Q: The target is a DUF4276 family protein from Alphaproteobacteria: MSIRLAVSVEGQTEERFVKVVLAPHLAGFRIWATPVIVATSRSAAGTKAKGGGINLDRVVGELRRLRFDYRDGFVTSLYDFYGFRDRQPGEDVAALELRIAQRLGSPPNLIPYVQLHEFEGLLLSDPAMVAAYFKAPALETLVASAVARAGSPERVNDGPNTAPSKRLEEWTREHAPPLLRYTARTKLLHAPQFADHLKLPVIRAACARFDDWVSRLERLRR

The starting binder is a nanobody, numbered sequentially along its chain: QVQLVESGGGLAKPGGSLRLSCVATGTDISSDVLGWYRQAPGKDRELVAEISDMGYAYYADSVKGRFTISRDDAKNAVYLQMSDLKSEDTAVYYCNIQSFYVDVSGSGTQRYWGQGTRVTVSS

Here is the predicted structure of the unmutated complex.
């Protein structure tokens, strides 16, 4: 019997990654992964504050709905730790995942996963690919150095000036052709291209938490 | 009522090709997992290939690289392109639909089967 897997994601970048990278991989295990973008209440509320991020109540609400729809399957997530709005002081990524699970009664078919620190951190697994994609040879050394200082791509920081996305903005502004610069506005233009160039084995080799998550998904069939 | 009609079976030489088709009526397959199974004489029915509603495919080890499953949701159809045929591919091939449903009491799976189309590979 094949297994249905819902993957709750924050936005179009993560949705594309699931469609192009993760779901084709899991198909080899007869696990049918479907990305579902977290519903925004912006149109309903009309006055929702800026930021557009996720919080615990929205995630729990979405995962509860997906668990109903996928009662005969599994539900997982791919959320950014950096952008999660109601983290408690000192709360690490594992504690946040546990808090999400506990709000839903810790059901056996729920695997809450939060990416340390941002999805963009996964791109730092392949410095040569990043440099080639942005047509900016200097990025290979810059990415590799940032990863070496942090210890791994997943440890590249979540601060306002040190987050992976902010580093990509700065590096491409200085070294990439203007049309290839990474910005909040061009992120959606870049996302399909990243998904086409990402190599799952390379990411898994560099990102231990991400690799553990994928391994857990592979074993859903037991 | 749901009906699945397979076609495209027949006699082939080793190394030859066949294309199996399955057209569904009485249901919309666009949200379903579609598959091909086969049963050789004296053997249990086995999975050959499956394709999700999003187009991701799984293949049994015995057919990887030789067979390709595809779907055409506009025609309500699923296909199996069989290449480099071998004598061990001789079997009756069955189309299968797995429909996932959700209602107020939960979720589940409904399976539908075709009558089968015979494929014979002989020198």
């Amino acid at each position: 019997m094949s297994i249905r897997l819902a993957v709750s994601v924050e936005g179009q970048t993560e949705e594309r990654f699931v469609k192009v990278v993760l779901a084709p991989h899991l198909a080899g295990f007869r696990i049918w992964a479907t990305p579902v973008i977290v519903a925004t209440s912006r149109s309903a509320a009309g006055t929702k504050a800026k930021g557009g991020g996720i919080n615990l109540d929205r995630v729990v609400g979405e995962l509860r709905r997906l668990r109903f729809d996928y009662r005969d399957g599994f539900v997982t997530s791919l959320y950014d730790f950096y952008g999660f709005r109601d983290r408690q002081p000192g709360e690490d990524v594992a504690a946040l995942e546990l808090r999400i699970a506990q709000r839903l009664g810790s059901p056996p078919n729920l695997i809450p996963y939060v990416q340390l620190h941002e999805f963009e951190g996964l791109l730092l697994s392949d410095p040569a690919m990043v440099a080639a994609y942005f047509k900016a040879p200097a990025l290979e050394t810059l990415v590799a150095s940032a990863v070496a200082r942090a210890g791994s791509p997943e440890r590249v920081n979540d601060g306002p000036n040190t987050a992976p996305s902010k580093r990509l903005e700065e590096w491409t502004r200085e070294h990439a052709p203007p049309l290839l610069r990474y910005t909040a506005r061009t992120k959606l233009l870049h996302a399909p291209q990243f998904a086409d160039h990402l190599k799952l084995p390379v990411i898994r080799a560099a990102c231990a938490r991400f690799d553990d998550w994928v391994s857990r998904l592979e074993r859903l069939r037991r | 009522q749901v009906q699945l009609v397979e076609s495209g079976g027949g006699l082939a030489k080793p190394g030859g090709s066949l294309r199996l088709s399955c057209v569904a009526t009485g249901t919309d397959i666009s949200s379903d997992v579609l598959g091909w199974y086969r049963q050789a004489p004296g053997k249990d029915r086995e999975l050959v290939a499956e394709i999700s509603d999003m187009g991701y495919a799984y293949y049994a080890d015995s057919v990887k690289g030789r067979f390709t499953i595809s779907r055409d949701d506009a025609k309500n159809a699923v296909y199996l392109q069989m290449s480099d045929l071998k004598s061990e591919d001789t079997a009756v091939y069955y189309c299968n639909i797995q429909s996932f449903y959700v209602d107020v009491s939960g979720s589940g799976t409904q399976r539908y089967w075709g009558q089968g189309t015979r494929v014979t590979v002989s020198s």

Where does it sit?

A: Every structure and outcome here is a computed prediction, not a measurement. The binder's CDR2 loop covers the target's strand residue Trp32, a neighbouring helix carrying Lys19, Ala23 and Pro24, and the loop residue Arg30. CDR3 reaches the target's Arg4 and the stretch from Phe68 to Asp72. Each trial is compared with the reference, the best design so far. Changed residues are always the binder's, and the partners they touch are the target's.

Q: The first trial changes Ser52 to Arg, Ser105 to Asn and Gly108 to Pro. Ser52 rests on Trp32, the backbone of Ser105 hydrogen-bonds to Arg71, and Gly108 grazes Asp72. What does this do to the predicted strength of the complex?

A: It weakens it, and no reliable pose emerges. Arginine may be too long for the space beside Trp32, though the three changes can't be separated.

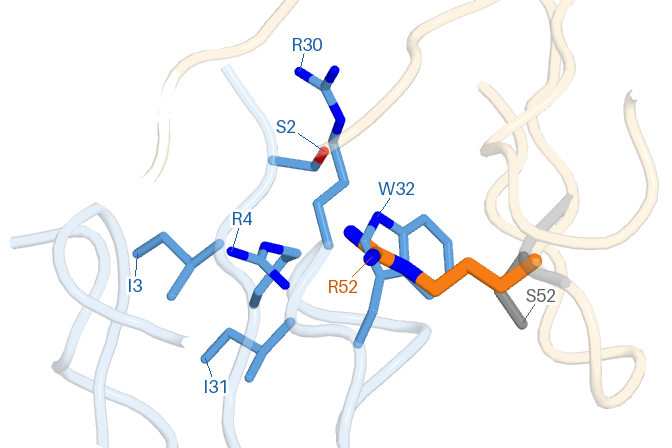
Ser52 to Arg, overlaid on the earlier pose near the target's Arg30 and Trp32, with the old side chain gray, the new one orange and target residues blue. Throughout, dashed lines are the polar contacts of just the one model drawn; the description keeps to bonds found in a majority of the models.

Q: Val102, in CDR3, lies against Phe68 and Asp69. Is Val102 to Thr predicted to be enhancing, neutral or detrimental?

A: Enhancing, and this becomes the reference. Threonine keeps the Phe68 contact. It has valine's branched shape, and its hydroxyl may suit these partly polar surroundings better.

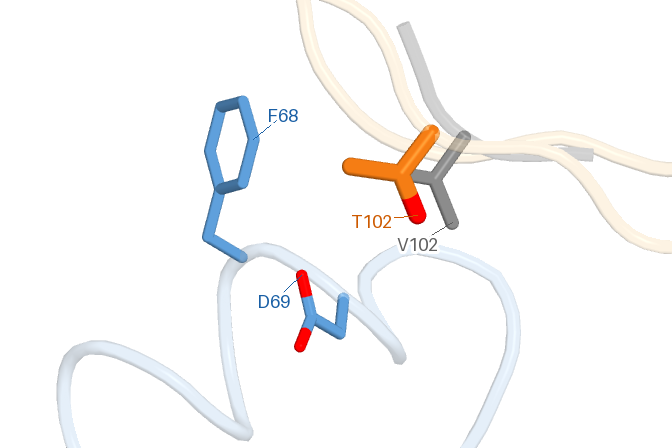
Val102 to Thr, with the target's Phe68 and Asp69.

Q: Gly106 only brushes Phe68 and Arg71. Explain what Gly106 to Ser does to modelled binding.

A: It leaves it about the same, so the reference stays. The serine's backbone hydrogen-bonds to Arg71 and nearby CDR3 residues gain contacts, but these bring no clear benefit.

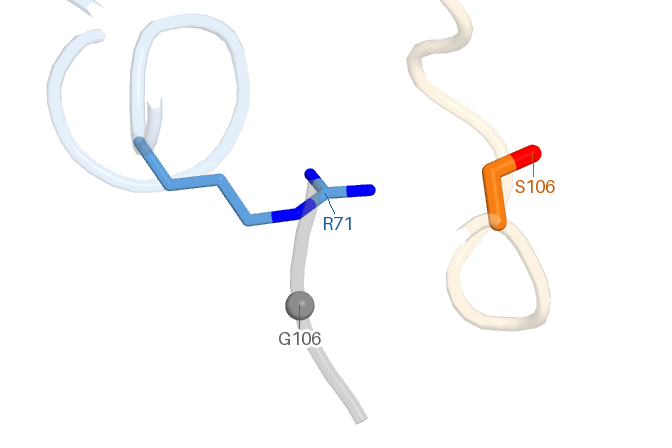
Gly106 to Ser beside the target's Arg71, with the old binder overlaid on the new pose.

Q: Phe100, in CDR3, leans on Arg4. Is predicted binding preserved with Phe100 to Trp?

A: Yes, essentially, though the change isn't kept. Tryptophan also lies against Arg4, and the larger ring seems to add little.

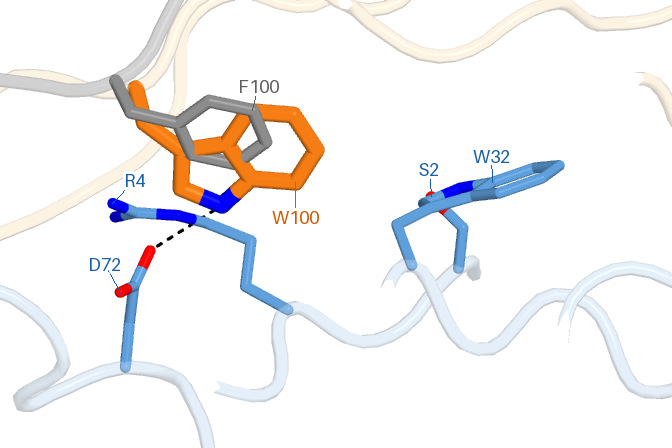
Phe100 to Trp, with the target's Ser2, Arg4, Trp32 and Asp72.

Q: Ser105 has that backbone hydrogen bond to Arg71. What does Ser105 to Thr do to the complex's computed strength?

A: Nothing notable, and serine stays. The bond survives, probably because it doesn't rely on the side chain.

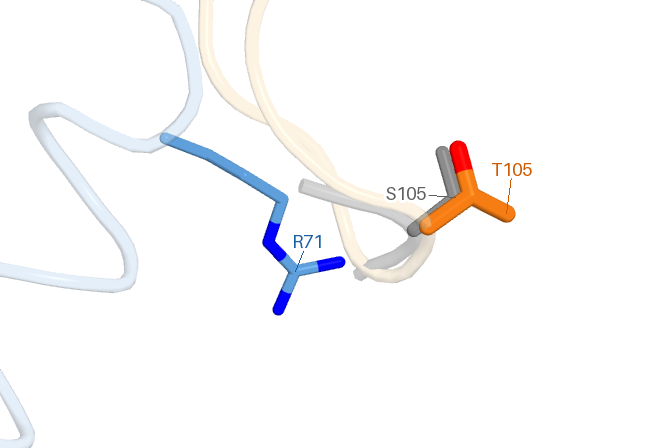
Ser105 to Thr, with the target's Arg71.

Q: Take Tyr56 to Gln, Tyr58 to Arg and Ser107 to Asp. Tyr56 hydrogen-bonds to the Lys19 backbone and covers Lys19, Ala23, Pro24 and Trp32. Tyr58 lies over Gly28, Arg30 and Trp32, while Ser107 bonds to the backbones of Arg71 and Asp72. How would you classify the predicted effect?

A: Strongly detrimental, with no dependable placement of the binder. Two broad rings are lost, and the new charges could repel Arg30 and Asp72. Any of these might be responsible.

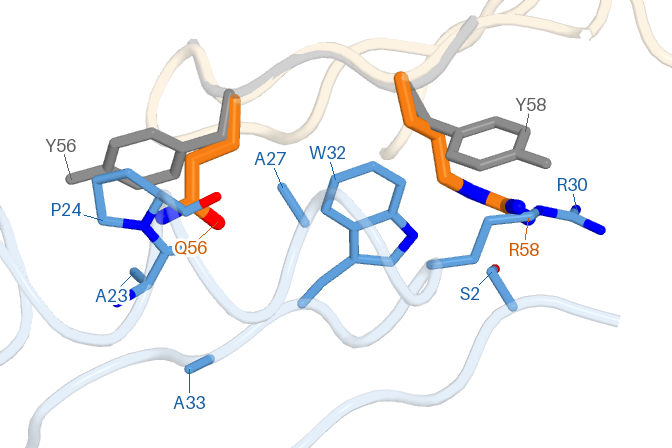
Tyr56 to Gln and Tyr58 to Arg, overlaid on the earlier pose near the target's Pro24, Arg30 and Trp32.

Q: Ala57 skims Ala27 and Trp32, Gly106 skims Phe68 and Arg71, and Gln110 has no stable partner. What do Ala57 to Thr, Gly106 to Ser and Gln110 to Thr do to expected binding?

A: They enhance it, and all three enter the reference. Thr57 and Ser106 touch the target only lightly, and Thr110 has no lasting contact, so the contacts don't explain the gain. Ser106 alone is neutral in the earlier trial.

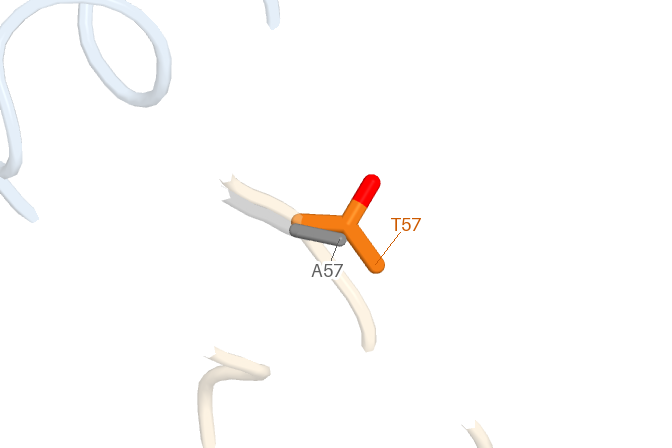
Ala57 to Thr, with no target residue close enough to draw.

Q: Ser52 sits against Trp32, and Gly108 grazes Asp72. Is modelled binding preserved with Ser52 to Tyr and Gly108 to Ser?

A: No, it's greatly reduced, and the pose becomes uncertain. A second bulky residue at 52 again suggests crowding, although Ser108 may contribute.

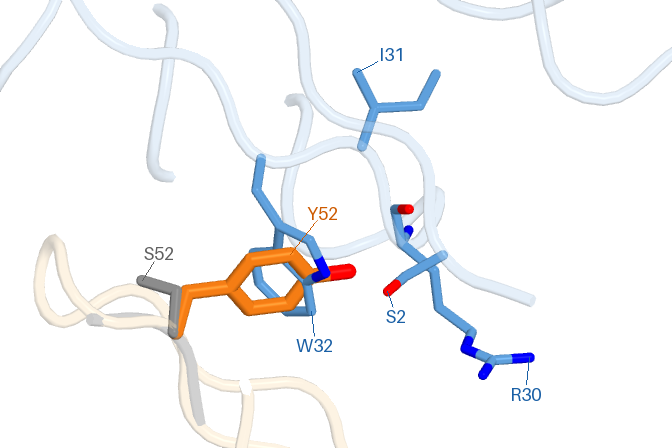
Ser52 to Tyr, overlaid on the earlier pose near the target's Arg30 and Trp32.

Q: Glu50, in CDR2, forms a salt bridge with Arg30 and touches Trp32. Tyr56 covers the helix, and Gly108 is near Asp72. What do Glu50 to Trp, Tyr56 to Leu and Gly108 to Arg do to predicted strength?

A: They weaken it sharply, leaving no trustworthy pose. Tryptophan can't form the salt bridge, and leucine lacks tyrosine's ring and hydroxyl. Both losses are plausible causes, but neither is isolated.

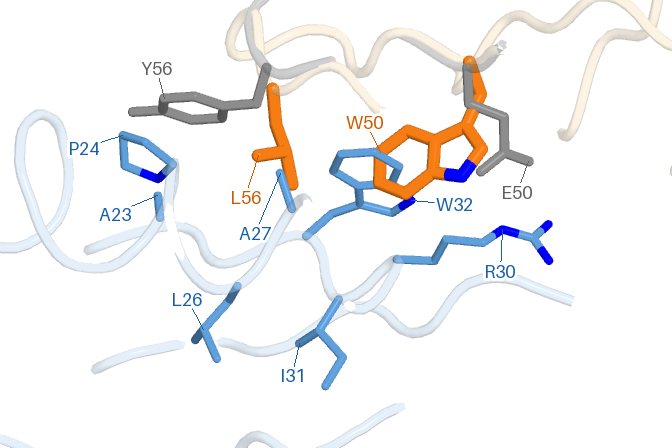
Tyr56 to Leu and Glu50 to Trp, overlaid on the earlier pose near the target's Pro24, Arg30 and Trp32.

Q: Tyr58 spans Gly28, Arg30 and Trp32. Is Tyr58 to Pro alone computed to be enhancing, neutral or detrimental?

A: Severely detrimental, with no convincing pose. Proline removes the ring and a backbone hydrogen-bond donor, so it may both strip away packing and distort the binder's strand.

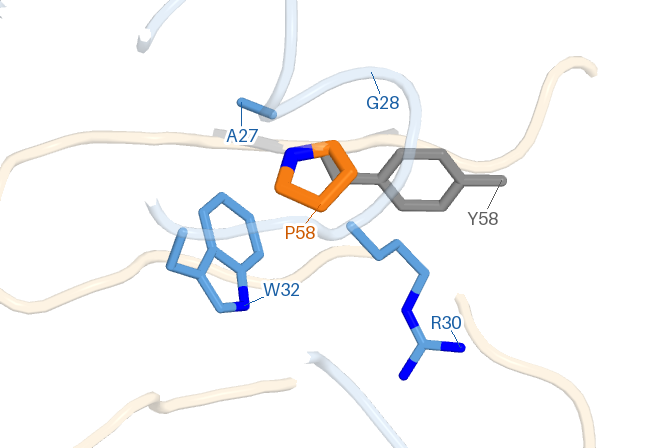
Tyr58 to Pro, overlaid on the earlier pose near the target's Gly28, Arg30 and Trp32.

Q: Phe100 still leans on Arg4. Explain what Phe100 to Trp does to predicted binding in the current reference.

A: It leaves it essentially unchanged and isn't adopted. Tryptophan keeps the Arg4 contact, and the binder's Tyr101 gains hydrogen bonds to Arg4 and the Asp69 backbone, with no evident payoff.

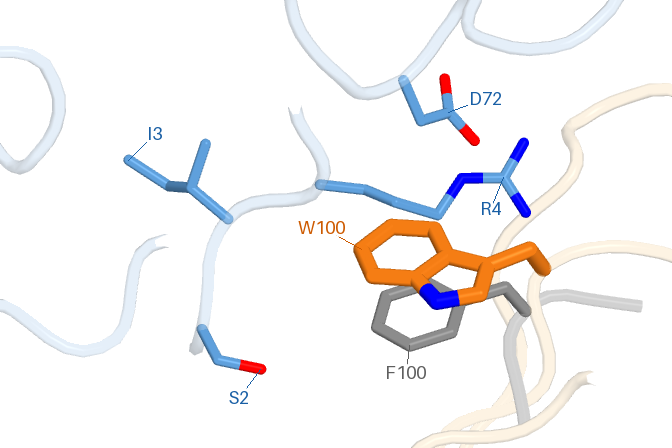
Phe100 to Trp, with the target's Ser2, Ile3, Arg4 and Asp72.

Q: In the reference, Tyr101 has no consistent partner and Arg111 just reaches Met1. Is expected binding preserved with Tyr101 to Arg and Arg111 to Gln?

A: Preserved and improved, so both are carried forward. Arg101 has no consistent partner either, and Gln111 still only brushes Met1. The contacts offer no explanation.

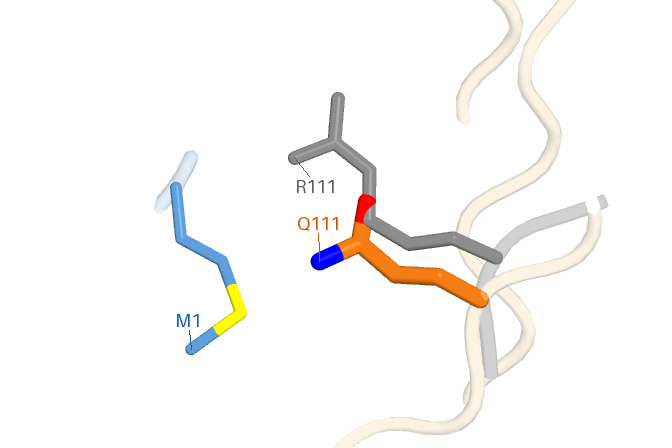
Arg111 to Gln, with the target's Met1.

Q: Phe100 touches Arg4, and Thr109 touches Met1. What do Phe100 to Ile and Thr109 to Ala do to modelled strength?

A: Nothing notable, and the reference stands. Ile100 meets Arg4, Asp69 and Tyr70, but Ala109 lets go of Met1, the binder's Tyr56 leaves Trp32, and its Arg101 nears the like-charged Arg71. Gains and losses may cancel.

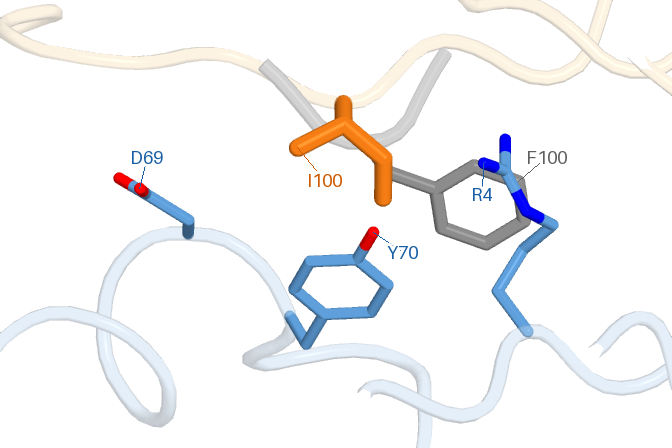
Phe100 to Ile among the target's Arg4, Asp69 and Tyr70, with the old binder overlaid on the new pose.

Q: The binder's Asp32, in CDR1, has no stable contact, while Ser52 rests on the target's Trp32. Classify the predicted effect of Asp32 to Ala with Ser52 to Asp.

A: Detrimental, so neither is kept. Asp52 still touches Trp32, but the binder's Tyr56 no longer does. A charge against that ring may be unwelcome, or losing Asp32 may matter indirectly.

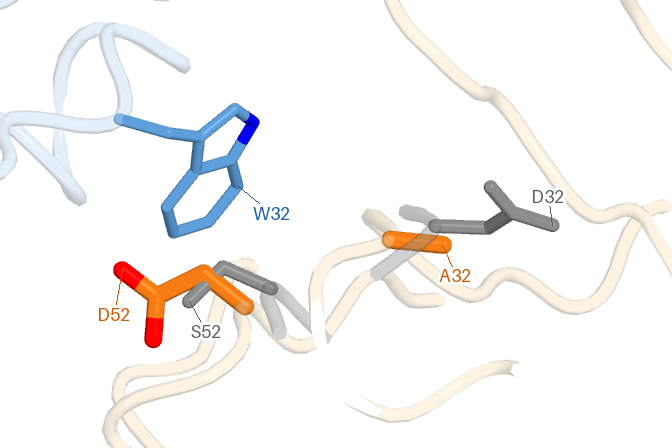
Ser52 to Asp and Asp32 to Ala, with the target's Trp32.

Q: Gly108 makes only glancing contact with Asp72. Explain what Gly108 to Pro alone does to computed binding.

A: It enhances it, giving a new reference. Proline nestles against Arg71 and Asp72. Elsewhere, the binder's Asp53 gains a salt bridge to Arg4, its Ser31 backbone bonds to Arg4, and Phe100 reaches Tyr70. Proline probably steadies CDR3 in a useful shape, which suggests that its companion changes cause the first trial's setback.

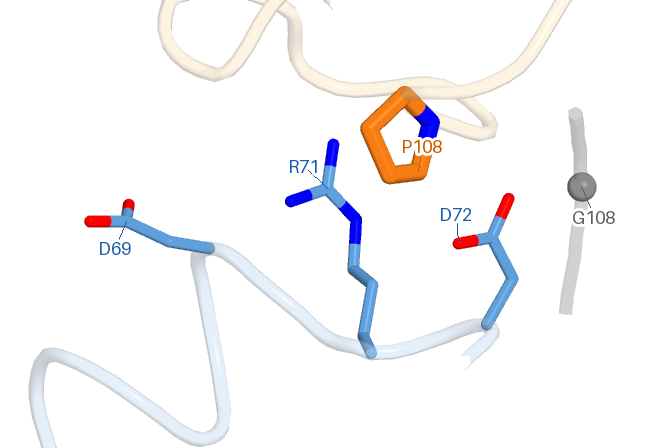
Gly108 to Pro near the target's Asp69, Arg71 and Asp72, with the old binder overlaid on the new pose.

Q: The binder's Asp32 now grazes Arg4. Is predicted binding preserved with Asp32 to Ser?

A: No, it falls steeply. Ser32 has no steady partner, and the binder's Ser31 and Asp53 lose Arg4 while Phe100 loses Tyr70, despite new CDR3 contacts elsewhere. Aspartate may help hold Arg4 through its charge or by shaping CDR1, which also fits the earlier alanine result.

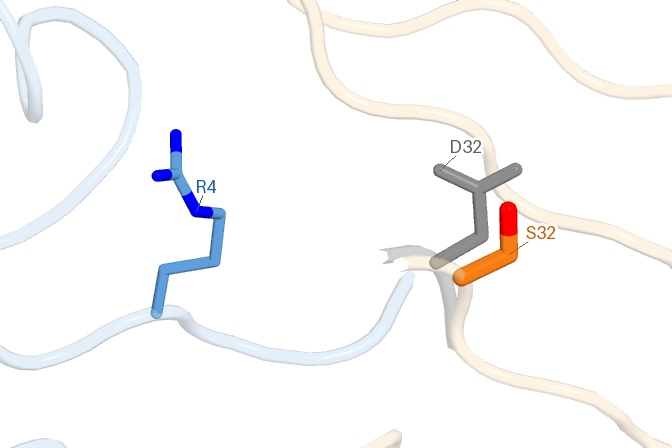
Asp32 to Ser, with the target's Arg4.

Q: Pro108 lies against Arg71 and Asp72. What does Pro108 to Phe do to the complex's predicted strength?

A: It weakens it. Phenylalanine only skims Asp72. The binder's Ser31 and Asp53 lose Arg4, and its framework Tyr37 loses a hydrogen bond to Arg30. This position seems to reward proline's backbone constraint more than bulk.

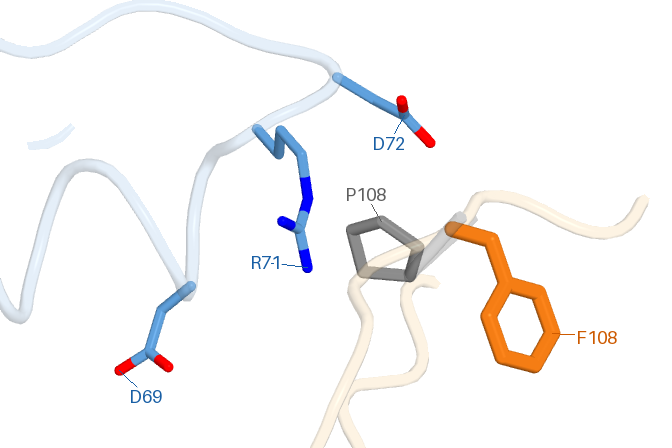
Pro108 to Phe, with the target's Asp69, Arg71 and Asp72.

Q: Which design is best overall?

A: The one carrying Thr57, Arg101, Thr102, Ser106, Pro108, Thr110 and Gln111. It has a confidently modelled interface and is predicted to bind far better than the start. Its sequence is: QVQLVESGGGLAKPGGSLRLSCVATGTDISSDVLGWYRQAPGKDRELVAEISDMGYTYYADSVKGRFTISRDDAKNAVYLQMSDLKSEDTAVYYCNIQSFRTDVSSSPTTQYWGQGTRVTVSS

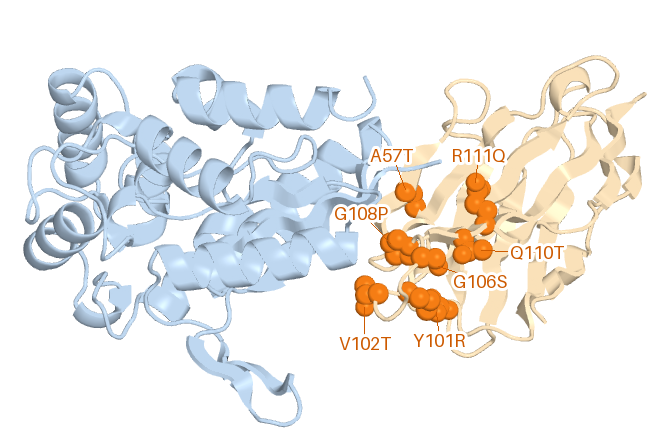
The whole final complex, with the target pale blue, the binder pale orange and side chains that differ from the start as orange spheres.

Q: What does this target want from a binder?

A: Around the target's Trp32, Arg30 and adjoining helix, the predictions favor tyrosines at binder positions 56 and 58, a small neutral residue at 52, and Glu50 to pair with Arg30. That evidence comes mostly from combined changes. Near the target's Arg4, they favor acidic residues, with Asp53 forming the salt bridge and Asp32 apparently supporting it. Position 100 tolerates different hydrophobic side chains.

Along the target's Phe68 to Asp72, they favor Thr102 and Pro108, each beneficial alone, in a loop whose small polar residues and backbone supply hydrogen bonds. They argue against bulk or charge at 52, proline at 58, phenylalanine at 108, and giving up the tyrosines or Asp32.